Editing a nanobody against a sigma-70 region 4 domain-containing protein

The starting design was a 125-residue nanobody, modelled against a mostly helical site on an RNA polymerase sigma-70 region 4 domain-containing protein. All structures and binding effects described here were predicted by computer, and none was measured in a laboratory.

Target sequence: MDTVGAELHAFLIQLGKKPDCVSHKTAHYVEHILHLLSADDEETLLHFYGIFGHRQETLKSLADERKISMEELAAQIAKHLRQLAITPEWQMVKNLIHPQ

Starting nanobody: QVQLQESGGGLVQAGGSLRLSCAASGRTDSIEAMGWFRKAPGKEREFVAAIDLDNDNAYYADSVKGRFAFSRDNAKNTVYLQMNSLKPEDTAVYYCVALKLIKPGLTINRLKAYWGQGTQVTVSS

Modelled complex:
């Protein structure tokens, strides 16, 4: 896995599995980071991770719906994560959502 | 849309202190967090400290915990970074950052980061 988006990927996985384990403020920051993407690209992430009230779909199901291969969809998701991870907005937010 | 003006940098002996200031002006409504990053020669830009302006919780990089302290004035438009027990490793250009919630046109809200021009901090041994 590309390390640039790995921290964001891990957080979104956890958010999808245990949404009640994040604070309202953390959810607020992450939701508005996702809004940096186009609506279509954000929709893909929302359904892939099953977050913010969206049902999680498998990579295969999403790929079939979009009439592309699973490999093509996985590459798109990785690109979206990388696009978000390099933003100044994410670099700031990731430090606000890991309180120690 | 938001302008950030840093001040308070300079040259100081190891063990000394400096106080950085960052004043925000322009469209400052909906700023939700402010913070500091630093860039030293030969290193990647790194997080130093941030404060959530909604709840006043401050967050610090491990390398500065216990030595640096965040504060702000009552207007919420100016934040300060008190830097104590400075080390040569703290030498860097320090950048203020503000995170604002914006709504471009009639679209959904999103976050946008605004950056200052930076202020040099040099800690001599």

Numbering runs sequentially along each chain, without an antibody scheme. The nanobody's CDR3 loop lay across two helical stretches of the target, touching Tyr29, His32, Ile33, His35 and Leu36 on one, and Pro88, Glu89 and Met92 on the other. In CDR2, Asp52 and Asp54 formed salt bridges with target Lys25, while Glu32 in CDR1 hydrogen-bonded to target His28. Framework aromatics rested against target Pro88, Met92 and Asn95. Each design was compared with the parent sequence, meaning the best one so far. Edited residues always belong to the nanobody.

1. Tyr59→Leu in CDR2 and Leu111→His in CDR3 made a design far less likely to bind, by the model. Leu59 kept the tyrosine's contact with target Leu96. His111 stayed against target Tyr29, His32 and Ile33 and also reached Glu89. A polar ring may suit that largely hydrophobic spot poorly, although either edit could have been responsible.

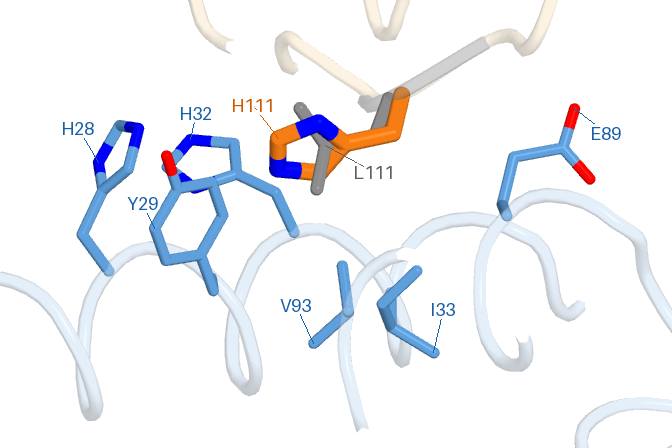
Leu111→His near target Tyr29, His32, Ile33 and Glu89, with the old side chain gray, the new one orange and target residues blue. These views use one predicted model apiece and draw its polar contacts as dashes; the text follows the consensus of the predictions, so the two can differ.

2. With Tyr59→Asn in CDR2 and Asn109→Pro in CDR3, the design came out ahead in the prediction. Asn59 exchanged packing on target Leu96 for a hydrogen bond to the Asn95 backbone, and nanobody Ala50 picked up Leu96. Pro109 preserved the backbone hydrogen bond to target His35, perhaps while stiffening the loop. Their separate contributions were unknown, and both edits entered the parent sequence.

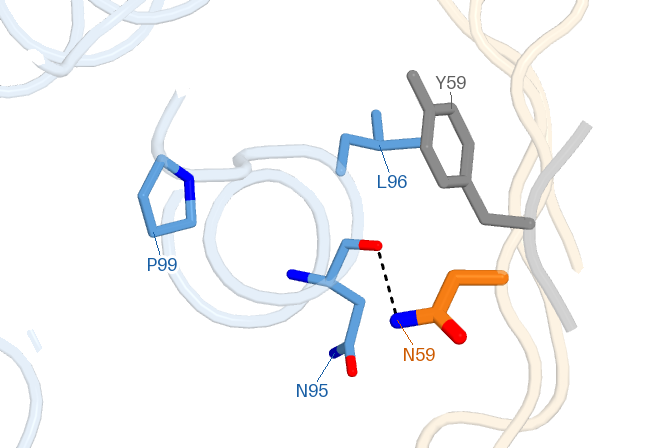
Tyr59→Asn beside target Asn95, Leu96 and Pro99.

3. Asn59→Tyr, paired with Ala113→Leu in CDR3, finished about level in the prediction. The restored tyrosine gave up the backbone hydrogen bond and lay against target Leu96 and Gln100. Leu113 retained the alanine's contacts with target Pro88 and Glu89 and extended to Met92. A gain and a loss may have cancelled, and the parent sequence stayed.

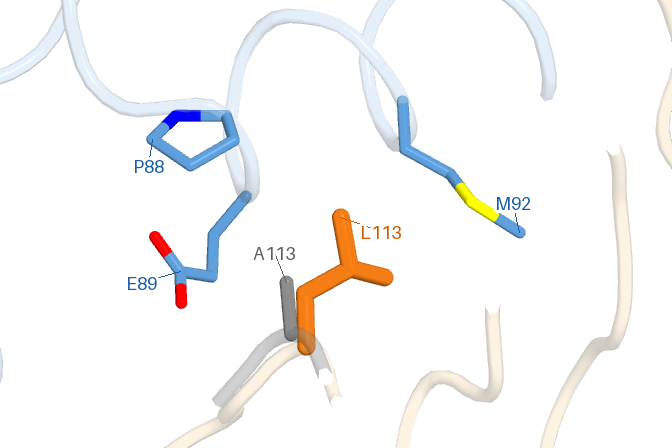
Ala113→Leu beside target Pro88, Glu89 and Met92.

4. Asp52→Val in CDR2 fell far behind in the prediction. The aspartate had made a salt bridge with target Lys25 and a hydrogen bond to Tyr29. Valine could form neither and touched Leu96 instead, apparently a poor substitute. Nanobody Glu32 also shifted from target His28 to Tyr29.

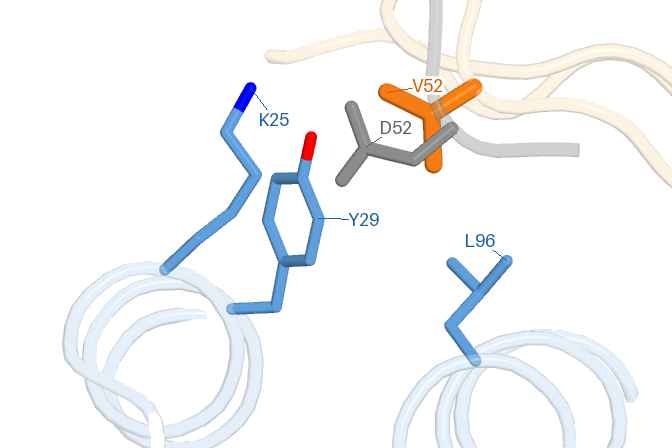
Asp52→Val among target Lys25, Tyr29 and Leu96.

5. Ala33→Met in CDR1 left the nanobody less likely to bind, by the model. Alanine had only grazed the target, whereas methionine pressed against its Met92, Val93 and Leu96. However, nanobody Glu32 left target His28 and Ala50 lost target Leu96, suggesting that the added bulk displaced its neighbours.

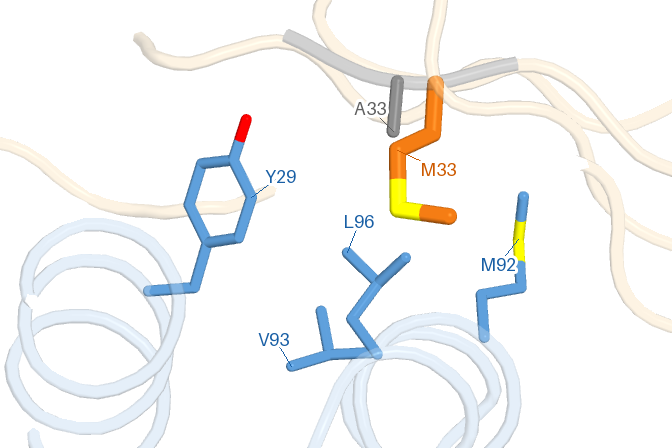
Ala33→Met facing target Tyr29, Met92, Val93 and Leu96.

6. The CDR3 edit Lys112→Tyr came out far behind in the prediction. Both side chains merely brushed target Glu89, so the contacts did not explain the drop. The lysine's positive charge may have been useful near that glutamate, or it may have supported the loop's shape.

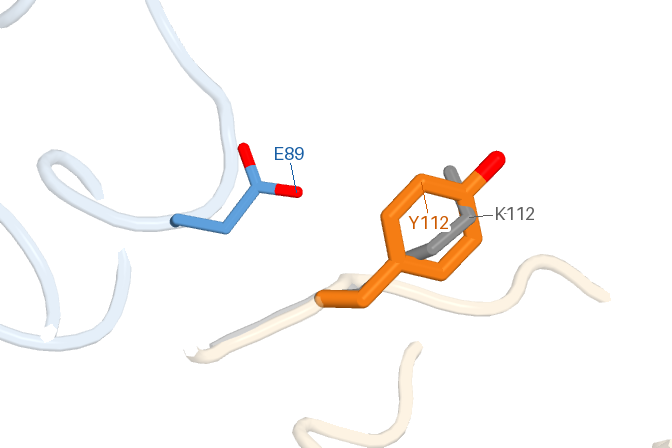
Lys112→Tyr near target Glu89.

7. Combining Asn59→Tyr with Leu99→Met in CDR3 made binding much less likely, by the model. Met99 touched target Glu89 and Met92, just as leucine had. Tyr59 again traded the hydrogen bond to target Asn95 for packing on Leu96 and Gln100, while nanobody Ala50 lost Leu96. These modest changes did not clearly account for so large a loss.

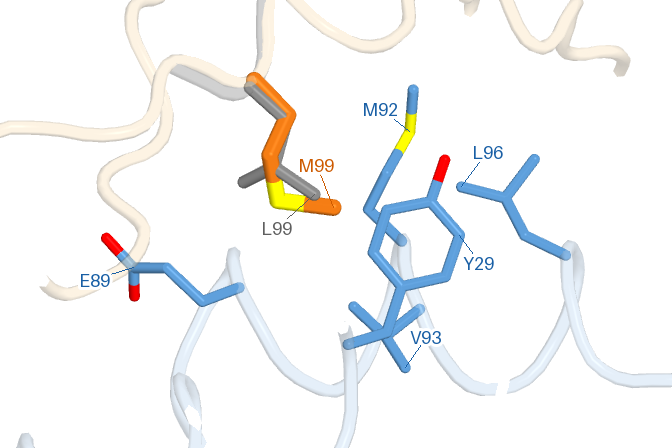
Leu99→Met among target Tyr29, Glu89, Met92, Val93 and Leu96.

8. Two CDR3 edits, Leu101→Tyr and Lys112→Ala, put the design far behind in the prediction. Leucine had rested on target His32, and the larger tyrosine spread onto His28 and Tyr29. The hydrogen bonds from nanobody Glu32 and Asp52 to those residues disappeared, possibly through crowding. Ala112 stayed marginal to target Glu89, but removing the lysine could also have hurt.

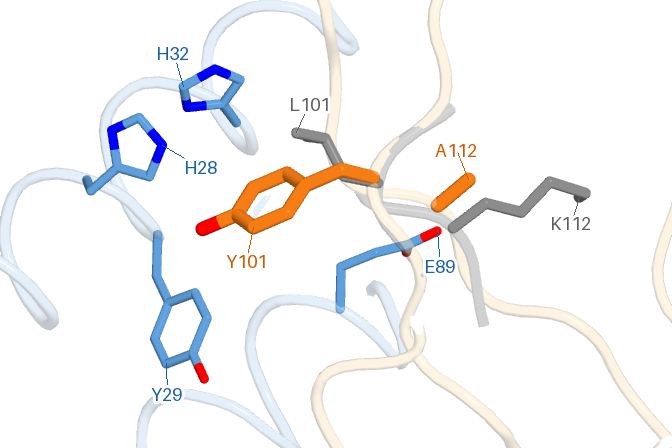
Leu101→Tyr and Lys112→Ala with target His28, Tyr29, His32 and Glu89.

9. Ile108→Leu in CDR3 was more likely to bind, by the model, and joined the parent sequence. Both isomers packed against target His35, so no new contact explained the gain. Leucine branches farther from the backbone, which may have fitted the histidine ring or the loop better.

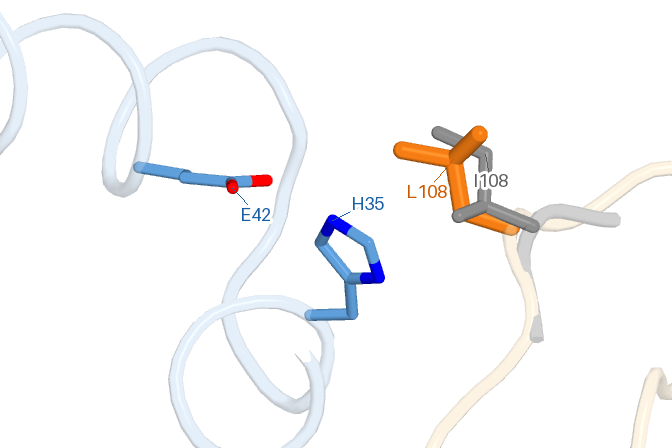
Ile108→Leu near target His35 and Glu42.

10. Asn59→Arg together with Ala113→Leu came out ahead in the prediction, and both were carried forward. In place of the asparagine's bond to target Asn95, the long arginine lay along Asn95, Leu96 and Gln100 and hydrogen-bonded to the His98 backbone. Leu113 again added hydrophobic contact with target Met92. The tie in design 3 hinted that arginine mattered, but neither edit was tested alone.

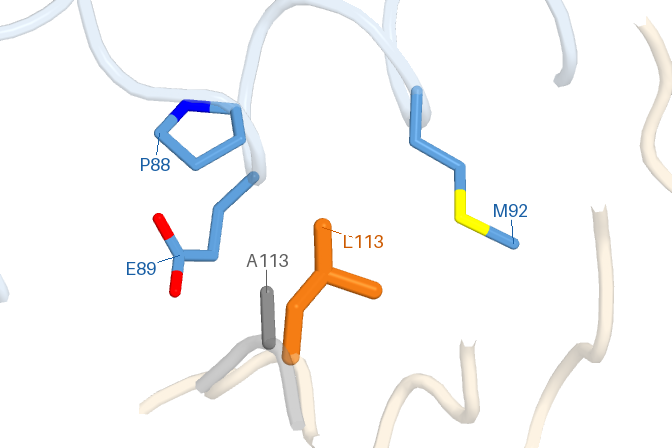
Ala113→Leu with target Pro88, Glu89 and Met92.

11. With Asp52→Trp, the nanobody was far less likely to bind, by the model. Tryptophan covered target Lys25, Tyr29 and Leu96 but gave up the salt bridge and the hydrogen bond. A small hydrophobic residue and a large one had now both done badly here, pointing to the aspartate's polar interactions as what counted.

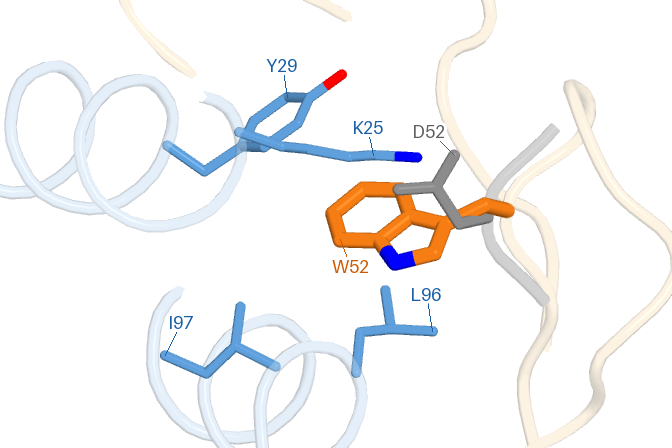
Asp52→Trp beside target Lys25, Tyr29, Leu96 and Ile97.

12. The prediction placed Leu108→Gly with Lys112→Pro, both in CDR3, far behind the parent sequence. With no side chain, Gly108 lost the packing on target His35. Pro112 sat closer against target Glu89 than lysine had, but carried no charge. Glycine loosens a backbone and proline restricts it, so either might also have reshaped the loop.

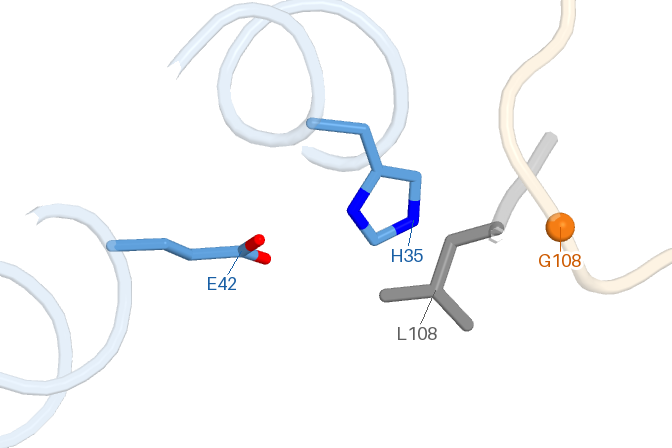
Leu108→Gly near target His35 and Glu42.

13. Gly35→Arg in CDR1 and Leu99→Phe in CDR3 made binding far less likely, by the model, which could not place the nanobody reliably. In the parent sequence, Gly35 had skimmed target Met92 and Leu99 had packed against Tyr29 and Met92. There was plausibly too little room there for one or both larger side chains.

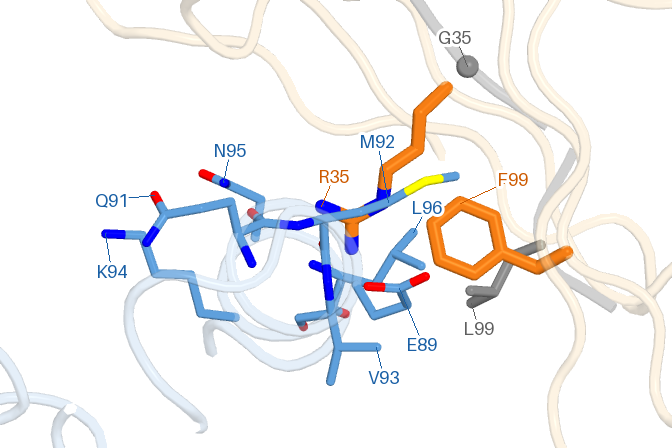
Leu99→Phe and Gly35→Arg, overlaid on the parent sequence's pose, near target Glu89, Met92, Val93 and Leu96.

14. Ala33→Trp in CDR1 plus Ile51→Trp in CDR2 also ended far behind in the prediction, with no trustworthy arrangement of the complex. Both original residues had lain just within reach of target Leu96, and Ala33 also bordered Tyr29 and Met92. The bulky rings may have obstructed the interface or strained the nanobody's fold.

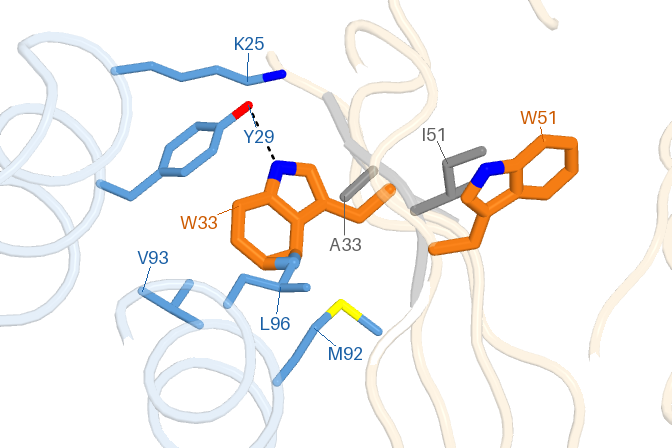
Ala33→Trp and Ile51→Trp with target Lys25, Tyr29, Met92, Val93 and Leu96.

15. A design carrying Lys112→Gln and Leu113→Asn in CDR3 was less likely to bind, by the model. Gln112, like lysine, hardly met target Glu89. Asn113 added a hydrogen bond to that glutamate but lost Met92, and nanobody Leu111 came away from target His32. The new bond seemingly did not repay the lost packing, the lost charge or both.

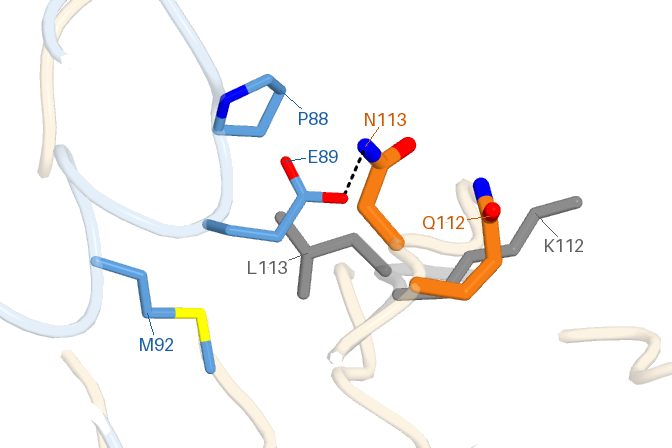
Leu113→Asn and Lys112→Gln beside target Pro88, Glu89 and Met92.

16. Ala33→Tyr came out far behind in the prediction. Where alanine had made only glancing contact, the ring packed against target Lys25, Tyr29 and Leu96. Nanobody Glu32 left target His28 for a salt bridge with Lys25, and Asp52 lost its hydrogen bond to target Tyr29. As with methionine, extra size appeared to disturb the surrounding interactions.

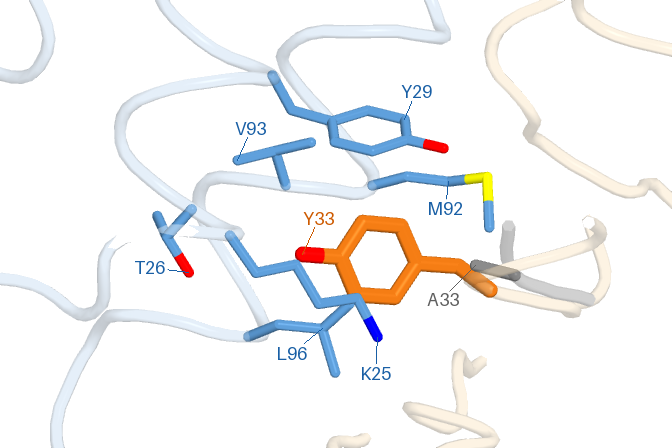
Ala33→Tyr among target Lys25, Tyr29, Met92 and Leu96.

17. By the model, Arg59→Met with Leu99→Val was much less likely to bind, and its position on the target was uncertain. A methionine side chain could not donate the arginine's hydrogen bond to the target's His98 backbone, and valine might have been too short to span Tyr29 and Met92. Without a dependable structure, both ideas remained guesses.

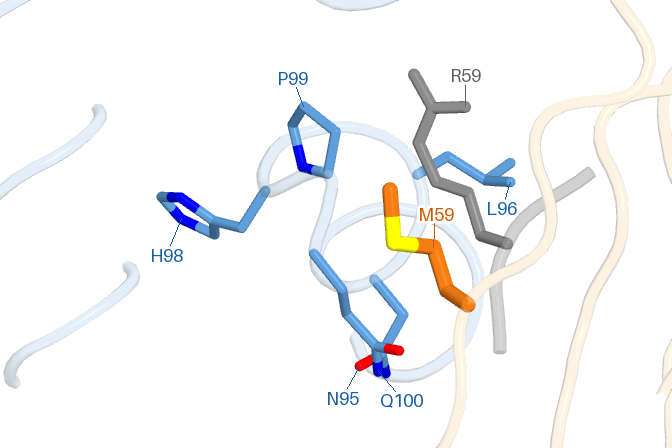
Arg59→Met near target Asn95, Leu96, His98 and Gln100.

18. Ile51→Leu in CDR2 and Leu101→Ile in CDR3 fell behind in the prediction. Leu51 lost the isoleucine's faint contact with target Leu96, while Ile101 kept His32 and added His28. As in design 8, nanobody Glu32 and Asp52 lost their hydrogen bonds to target His28 and Tyr29. Reaching toward His28 from position 101 may have been disruptive, though neither design isolated that edit.

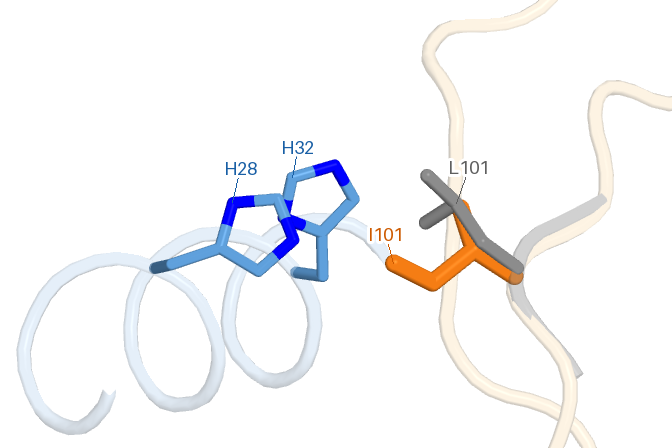
Leu101→Ile beside target His28 and His32.

19. Leu99→Met on its own was about as likely to bind as the parent sequence, by the model, and was not kept. Methionine preserved the packing on target Tyr29 and Met92 and added Val93. This suggested that design 7 had suffered from Tyr59 or from the combination, although its parent sequence was different.

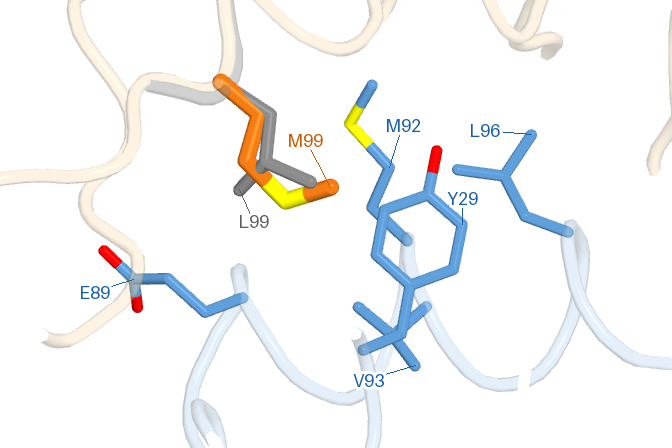
Leu99→Met with target Tyr29, Met92 and Val93.

The best overall was design 10, which came out far ahead of the start in the prediction and had a confidently modelled interface. Its net edits were Tyr59→Arg, Ile108→Leu, Asn109→Pro and Ala113→Leu.

Final nanobody: QVQLQESGGGLVQAGGSLRLSCAASGRTDSIEAMGWFRKAPGKEREFVAAIDLDNDNARYADSVKGRFAFSRDNAKNTVYLQMNSLKPEDTAVYYCVALKLIKPGLTLPRLKLYWGQGTQVTVSS

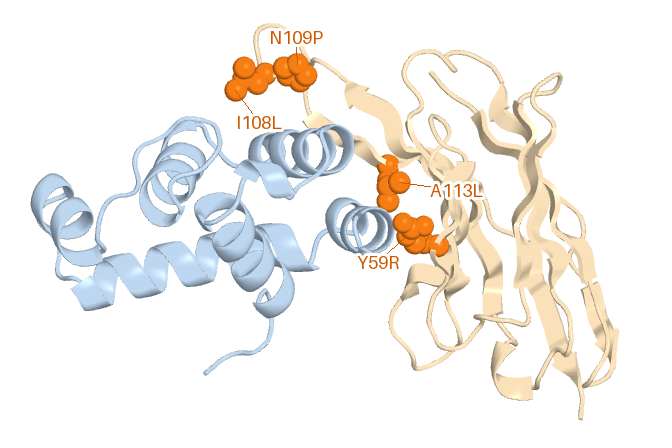
The final complex, with the target pale blue, the nanobody pale orange and side chains that differ from the start as orange spheres.

For this target, the predictions favored a hydrophobic core with well-placed polar contacts around it. Nanobody Phe37, Phe47, Ala50, Val97, Leu99 and Leu113 surrounded target Met92, with methionine also tolerated at 99. Leu101 and Leu111 covered target His32, and His35 was met by Leu108 and the backbone of Pro109. At the edges, the favored design had Asp52 and Asp54 facing target Lys25, Glu32 bonded to His28, and Arg59 reaching the His98 backbone.

The predictions argued against bulk at nanobody position 33 and hydrophobic replacements for Asp52. They also favored keeping Lys112, despite its slight contact. Evidence from paired edits alone cautioned against large residues at 35, 51 and 101 and polar ones at 111 and 113. Added packing was not enough by itself: every design in which Glu32 was seen to leave target His28 came out behind in the prediction, whatever it gained elsewhere.